Client: The target is translation initiation factor IF-1 from Bryobacterales, possibly just one domain: MISNRKPRRQVEAKVVELLPNAACRVELNDRTRLLAHAAGATKTNFVRLRVGDRVLVEPAAHDPSRGRIIRLLEKG

The starting minibinder is: SKKLRKLILKALKDYPDLVEELKELDPNDDAYLMELYFIMSEAAADDIDDEDYKYVMRQIEKNPEAVRKEIKKAIKELEKEAKKNQ

How does it sit?

Consultant: Structures and binding effects here are computed estimates, untested by experiment. The binder's third helix supplies most contacts. Its Met34 rests on target Ala23, Leu35 and His37, and its Phe38 on target Arg8, Glu58, Ala60 and Arg68. Binder Glu21 and Glu35 form salt bridges with target Arg68, as binder Asp17 does with target Arg8. Each round makes replacements in the template, the best binder so far.

Client: Alanine in place of Asp50: keep or toss?

Consultant: Either; predicted binding is about the same, so the template stays. Asp50 only grazes target His62, leaving little to lose.

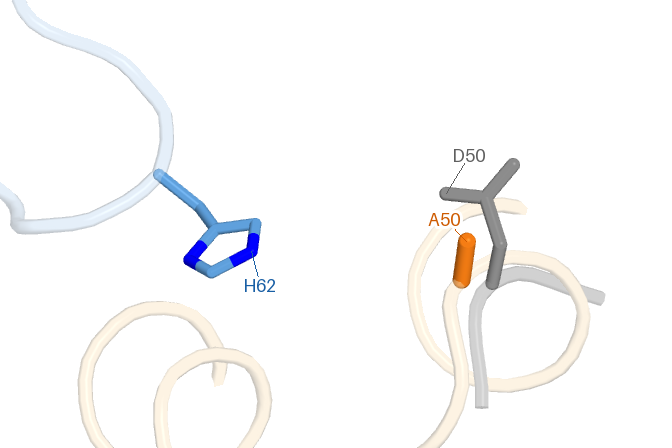
Alanine in place of Asp50 near target His62, with old side chains gray, new ones orange and target residues blue. In every panel, a dashed line is a polar contact in that particular model; the text follows the consensus of the predictions, so the two can differ.

Client: Which way would aspartate in place of Glu21 move binding?

Consultant: Upward, by prediction, making this the template. The shorter acid keeps the salt bridge to target Arg68 and adds packing on target Gly40, suggesting a snugger fit.

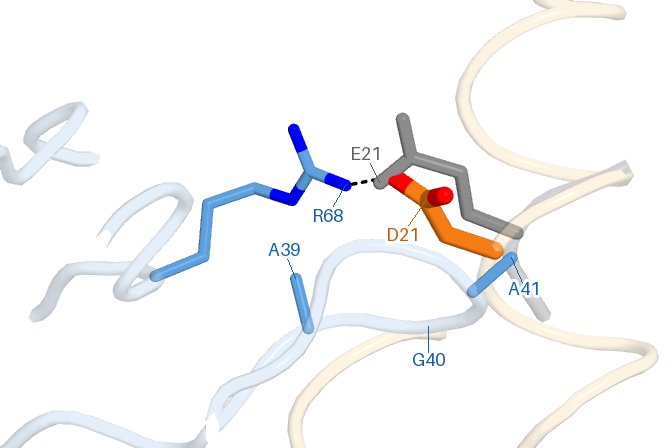
Aspartate in place of Glu21, by target Gly40 and Arg68.

Client: With arginine in place of Lys3, phenylalanine for Tyr15, glutamate for Asp21 and alanine for Glu24, would it hold more firmly?

Consultant: No, less firmly in the model. Phe15 gains contact with target Arg5, but positions 21 and 24 lose packing around target Gly40. Reversing the previous replacement plausibly contributes.

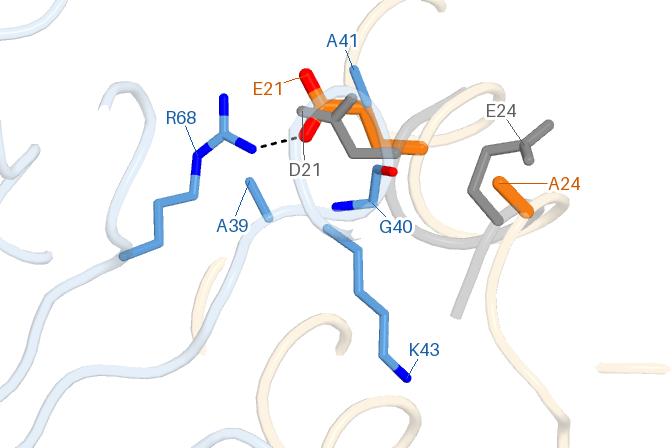
Glutamate and alanine in place of Asp21 and Glu24, by target Gly40 and Arg68.

Client: Say what proline in place of Asp30 and aspartate for Ser41 do.

Consultant: They loosen the predicted interaction. Pro30 still touches target Asn21. Asp41 keeps serine's hydrogen bonds to the target backbone, but brings negative charge against target Asp63, a possible cost.

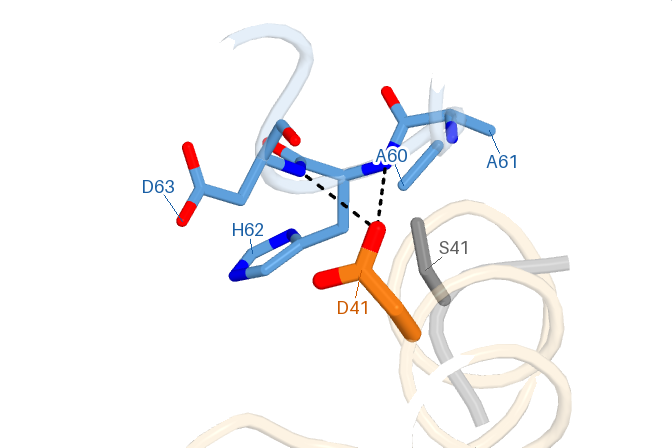
Aspartate in place of Ser41, by target His62 and Asp63.

Client: Leucine in place of Tyr37: keep or toss?

Consultant: Either; modelled binding holds, and the template stands. Tyrosine's hydrogen bond to target Asp63 and most of its packing disappear, but binder Tyr53 now bonds to that aspartate, perhaps compensating.

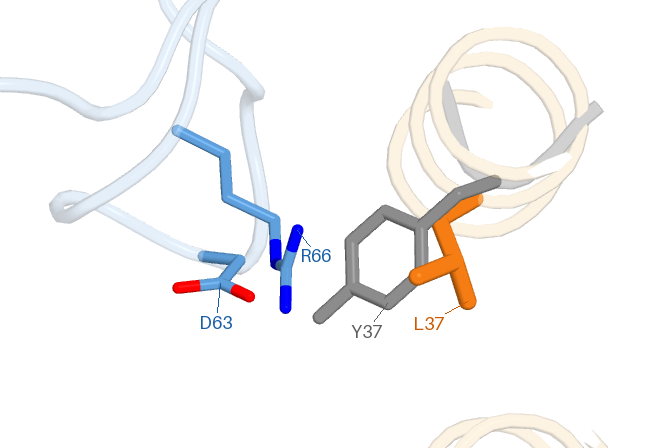
Leucine in place of Tyr37, by target Asp63 and Arg66.

Client: Where would tryptophan in place of Asp17 and glutamate for Tyr37 send binding?

Consultant: Downward, as computed. Glu37 pairs with target Arg66, but target Arg8 loses its salt bridge to Asp17 and its packing with binder Leu18 and Phe38, which may outweigh that gain.

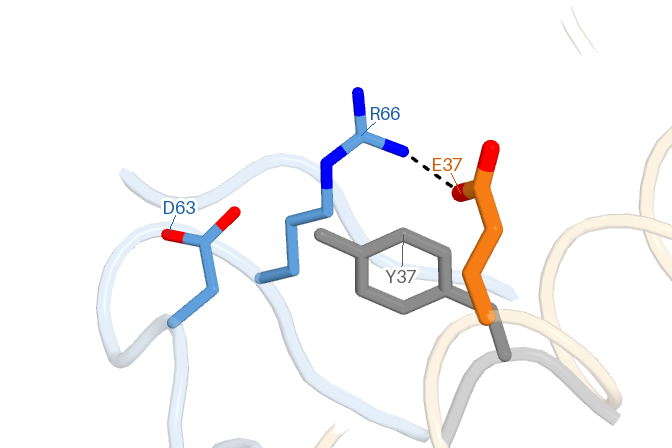
Glutamate in place of Tyr37, by target Asp63 and Arg66.

Client: Would arginine in place of Tyr37, glutamate for Asp46 and serine for Asp49 give a firmer hold?

Consultant: Yes, a firmer predicted hold, and a new template. The contacts don't explain it: Arg37 lies against target Arg66 despite their like charges, and the other two make no lasting contact.

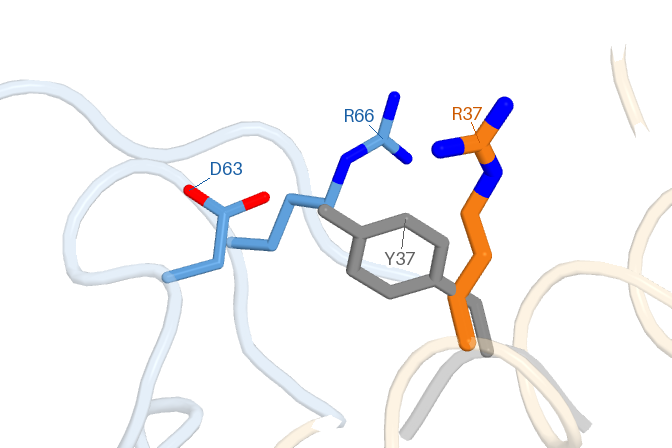
Arginine in place of Tyr37, by target Asp63 and Arg66.

Client: What do aspartate in place of Tyr15 and histidine for Leu25 do?

Consultant: They tighten the modelled interaction, and both carry forward. Asp15 trades packing on target Arg5 for a salt bridge with target Arg8. Leu25 hardly reaches the target, whereas polar His25 hydrogen-bonds to the backbone of target Gly40. Either could be responsible.

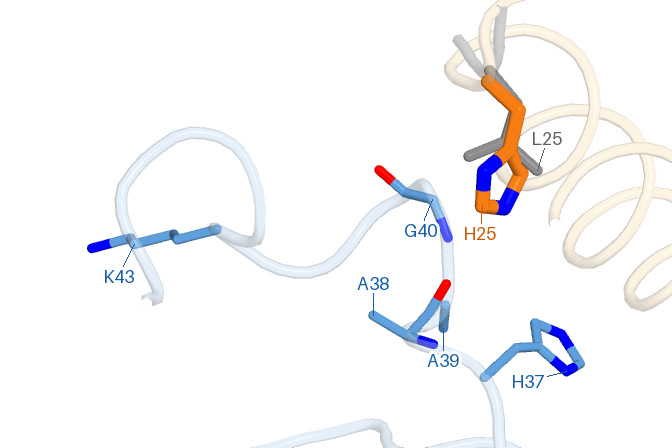
Histidine in place of Leu25, by target Gly40 and Lys43.

Client: Proline in place of Asp30, glutamate for Asp50 and glutamate for Ala66: keep or toss?

Consultant: Either; expected binding is similar, so the template remains. Pro30 gives up a hydrogen bond to target Asn21 but still packs there, Glu50 preserves a bond to target His62, and Glu66 makes no steady contact.

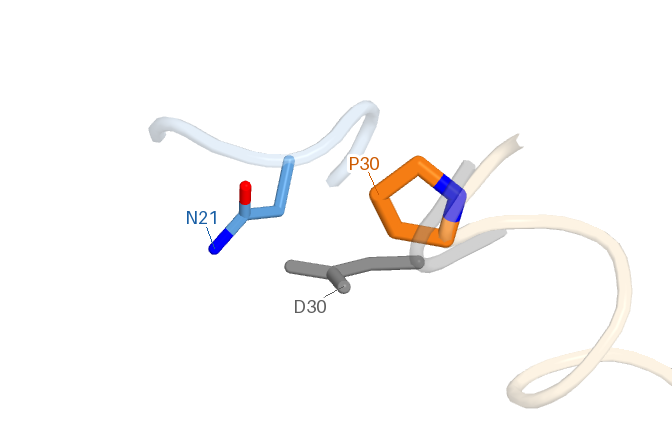
Proline in place of Asp30, by target Asn21.

Client: Which way does binding go with alanine in place of both Glu24 and Lys83?

Consultant: It stays put in the prediction, as does the template. Alanine covers target Gly40 as glutamate does, and position 83 is off the interface.

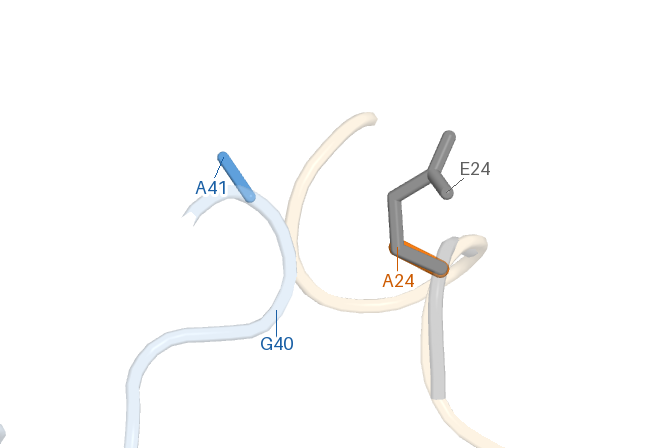
Alanine in place of Glu24, by target Gly40 and Ala41.

Client: Would it grip harder with glutamate in place of Asp30, proline for Glu35 and aspartate for Glu42?

Consultant: No, predicted binding is far weaker, with no reliable placement. In the template, Glu35 bonds to target His37, Gly40 and Arg68; proline cannot do that and tends to disrupt helices. Shortening Glu42 may also cost its backbone bond to target Ala61.

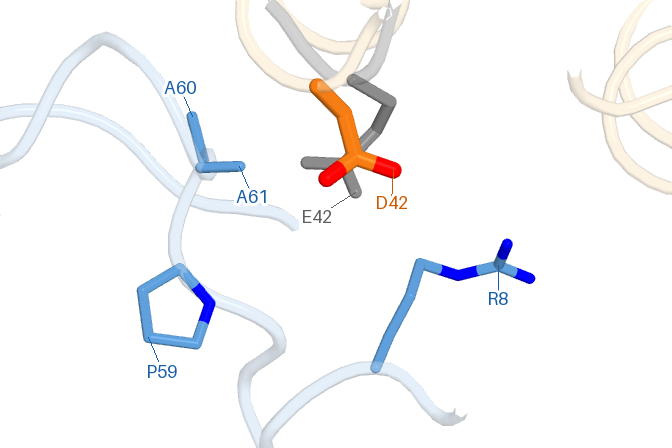
Aspartate in place of Glu42, overlaid on the earlier pose by target Arg8 and Ala61.

Client: Say what lysine in place of Asp21, tyrosine for Glu24, lysine for Glu42 and glutamate for Asp50 do.

Consultant: They greatly loosen the computed interaction, leaving the pose uncertain. Two acids turn positive against an arginine-rich surface, and Lys21 would probably repel target Arg68.

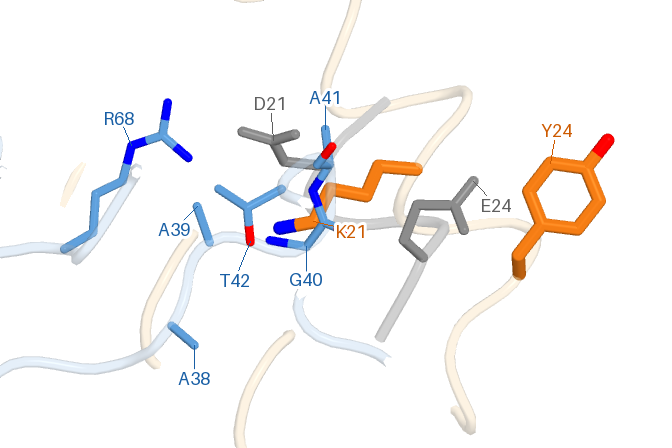
Lysine and tyrosine in place of Asp21 and Glu24, overlaid on the earlier pose by target Gly40 and Arg68.

Client: Tyrosine in place of Leu18, aspartate for Glu24 and phenylalanine for Tyr53: keep or toss?

Consultant: Toss; predicted binding falls sharply, with no trustworthy pose. The original residues touch target Arg8, Gly40 and His62, respectively. Bulkier Tyr18 might crowd the arginine, but the cause is unresolved.

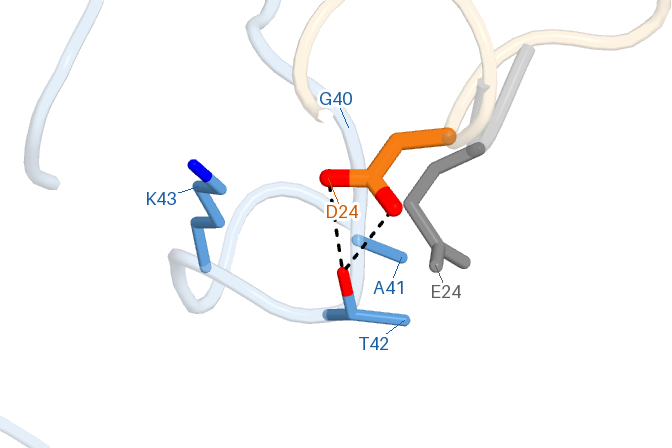
Aspartate in place of Glu24, by target Gly40 and Lys43.

Client: Where do asparagine in place of Phe38 and tryptophan for Tyr53 take binding?

Consultant: Steeply downward in the model, which finds no convincing arrangement. Small, polar asparagine probably cannot fill the phenyl ring's space between target Ala60 and Arg68. Tryptophan might also fit poorly at target His62.

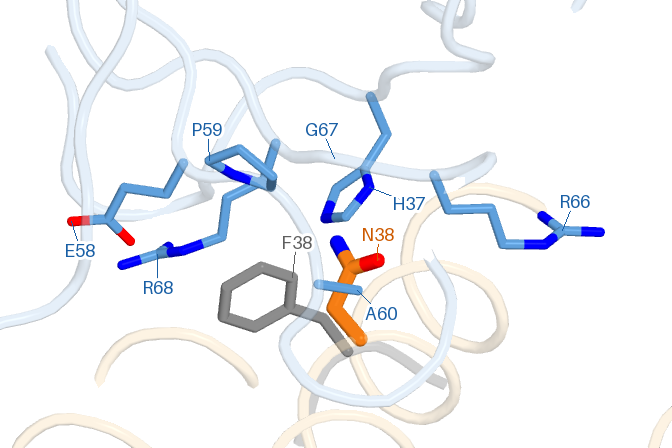
Asparagine in place of Phe38, overlaid on the earlier pose by target Ala60 and Arg68.

Client: Would lysine in place of Glu35, tyrosine for Phe38 and glycine for Ala44 hold more firmly?

Consultant: No, far less firmly by prediction, and the placement is doubtful. Lysine reverses the charge facing target Arg68, tyrosine adds a hydroxyl to a packed site, and glycine removes the methyl touching target His62. Any could hurt.

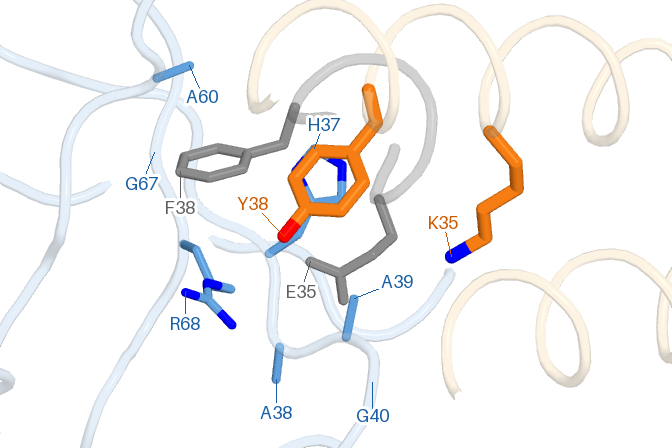
Lysine and tyrosine in place of Glu35 and Phe38, by target His37 and Arg68.

Client: What does alanine in place of Glu24 do alone?

Consultant: Nothing notable; the modelled interaction holds and the template is unchanged. Packing on target Gly40 persists, so the charge seems dispensable.

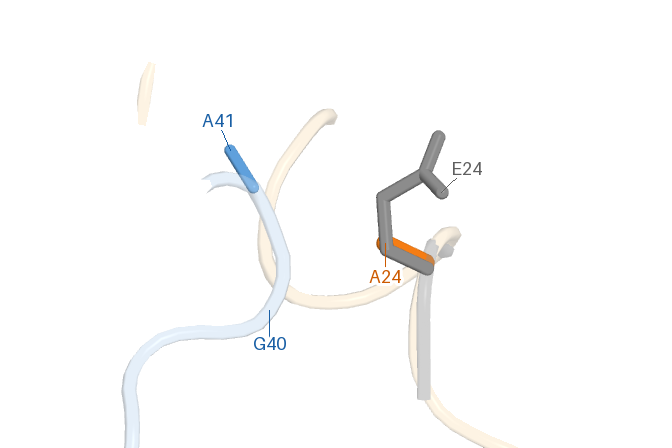
Alanine in place of Glu24, by target Gly40 and Ala41.

Client: Aspartate in place of Glu35: keep or toss?

Consultant: Toss; predicted binding is far worse. Aspartate keeps the hydrogen bond to target His37 but loses the packing there, the backbone bond to target Gly40 and the salt bridge to target Arg68. The charge is identical, so glutamate's extra carbon apparently provides essential reach.

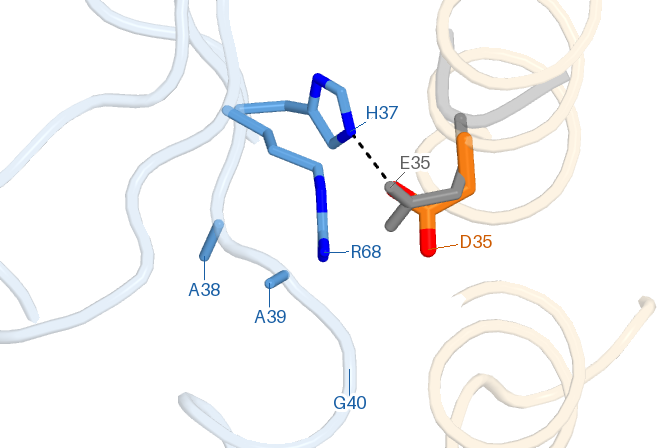
Aspartate in place of Glu35, by target His37, Gly40 and Arg68.

Client: Which way with alanine in place of Asp15, valine for Met34, proline for Glu35 and aspartate for Glu46?

Consultant: Far downward, as computed, without a dependable pose. Losing Glu35 might suffice, but alanine also forfeits the bridge to target Arg8, and valine lacks methionine's reach across target Ala23, Leu35 and His37.

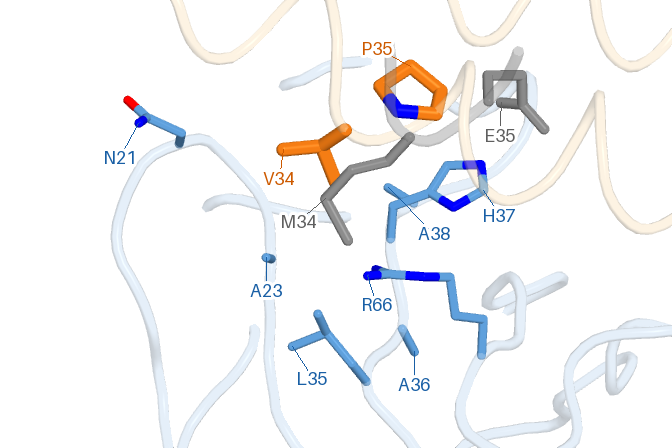
Valine and proline in place of Met34 and Glu35, by target Ala23, Leu35 and His37.

Client: Would alanine in place of Glu24, glutamate for Asp30, valine for Ile39 and aspartate for Glu61 strengthen the hold?

Consultant: Yes, in the prediction, and all four are kept. The contacts offer no clear reason: Ala24 still covers target Gly40, Glu30 touches target Asn21 without the former hydrogen bond, and the others lack steady contacts.

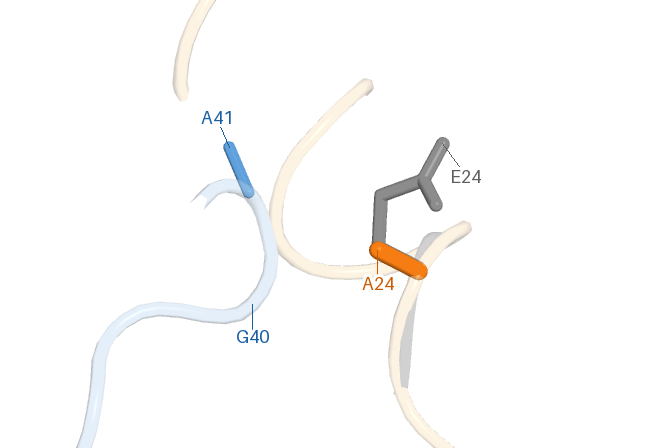
Alanine in place of Glu24, by target Gly40 and Ala41.

Client: Which design is best overall?

Consultant: That last one, with a confidently modelled interface and far better predicted binding than the start: SKKLRKLILKALKDDPDLVEDLKAHDPNDEAYLMELRFVMSEAAAEDISDEDYKYVMRQIDKNPEAVRKEIKKAIKELEKEAKKNQ

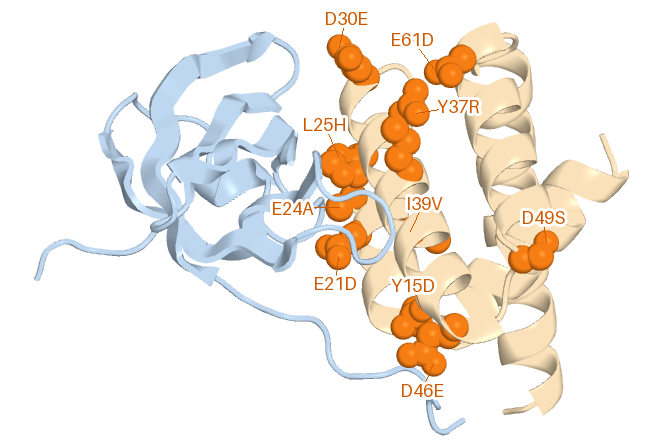
The final complex, target pale blue and binder pale orange, with side chains differing from the start as orange spheres.

Client: So what does this target want?

Consultant: The predictions favor acids of suitable length facing its arginines. The clearest cases are long Glu35 and short Asp21 on the binder, both meeting target Arg68. Binder Asp15 and Asp17 pair with target Arg8.

Less certainly, since they were only changed in groups, the predictions favor hydrophobic packing from binder Met34 and Phe38, hydrogen bonds from binder His25, Ser41 and Glu42 to the target backbone, and binder Ala44 and Tyr53 against target His62. Binder positions 24, 30, 37 and 50 tolerate some variety.

Avoid shortening Glu35, and be wary of proline there, of positive charge at binder positions 21, 35 and 42, and of an acid at 41 beside target Asp63.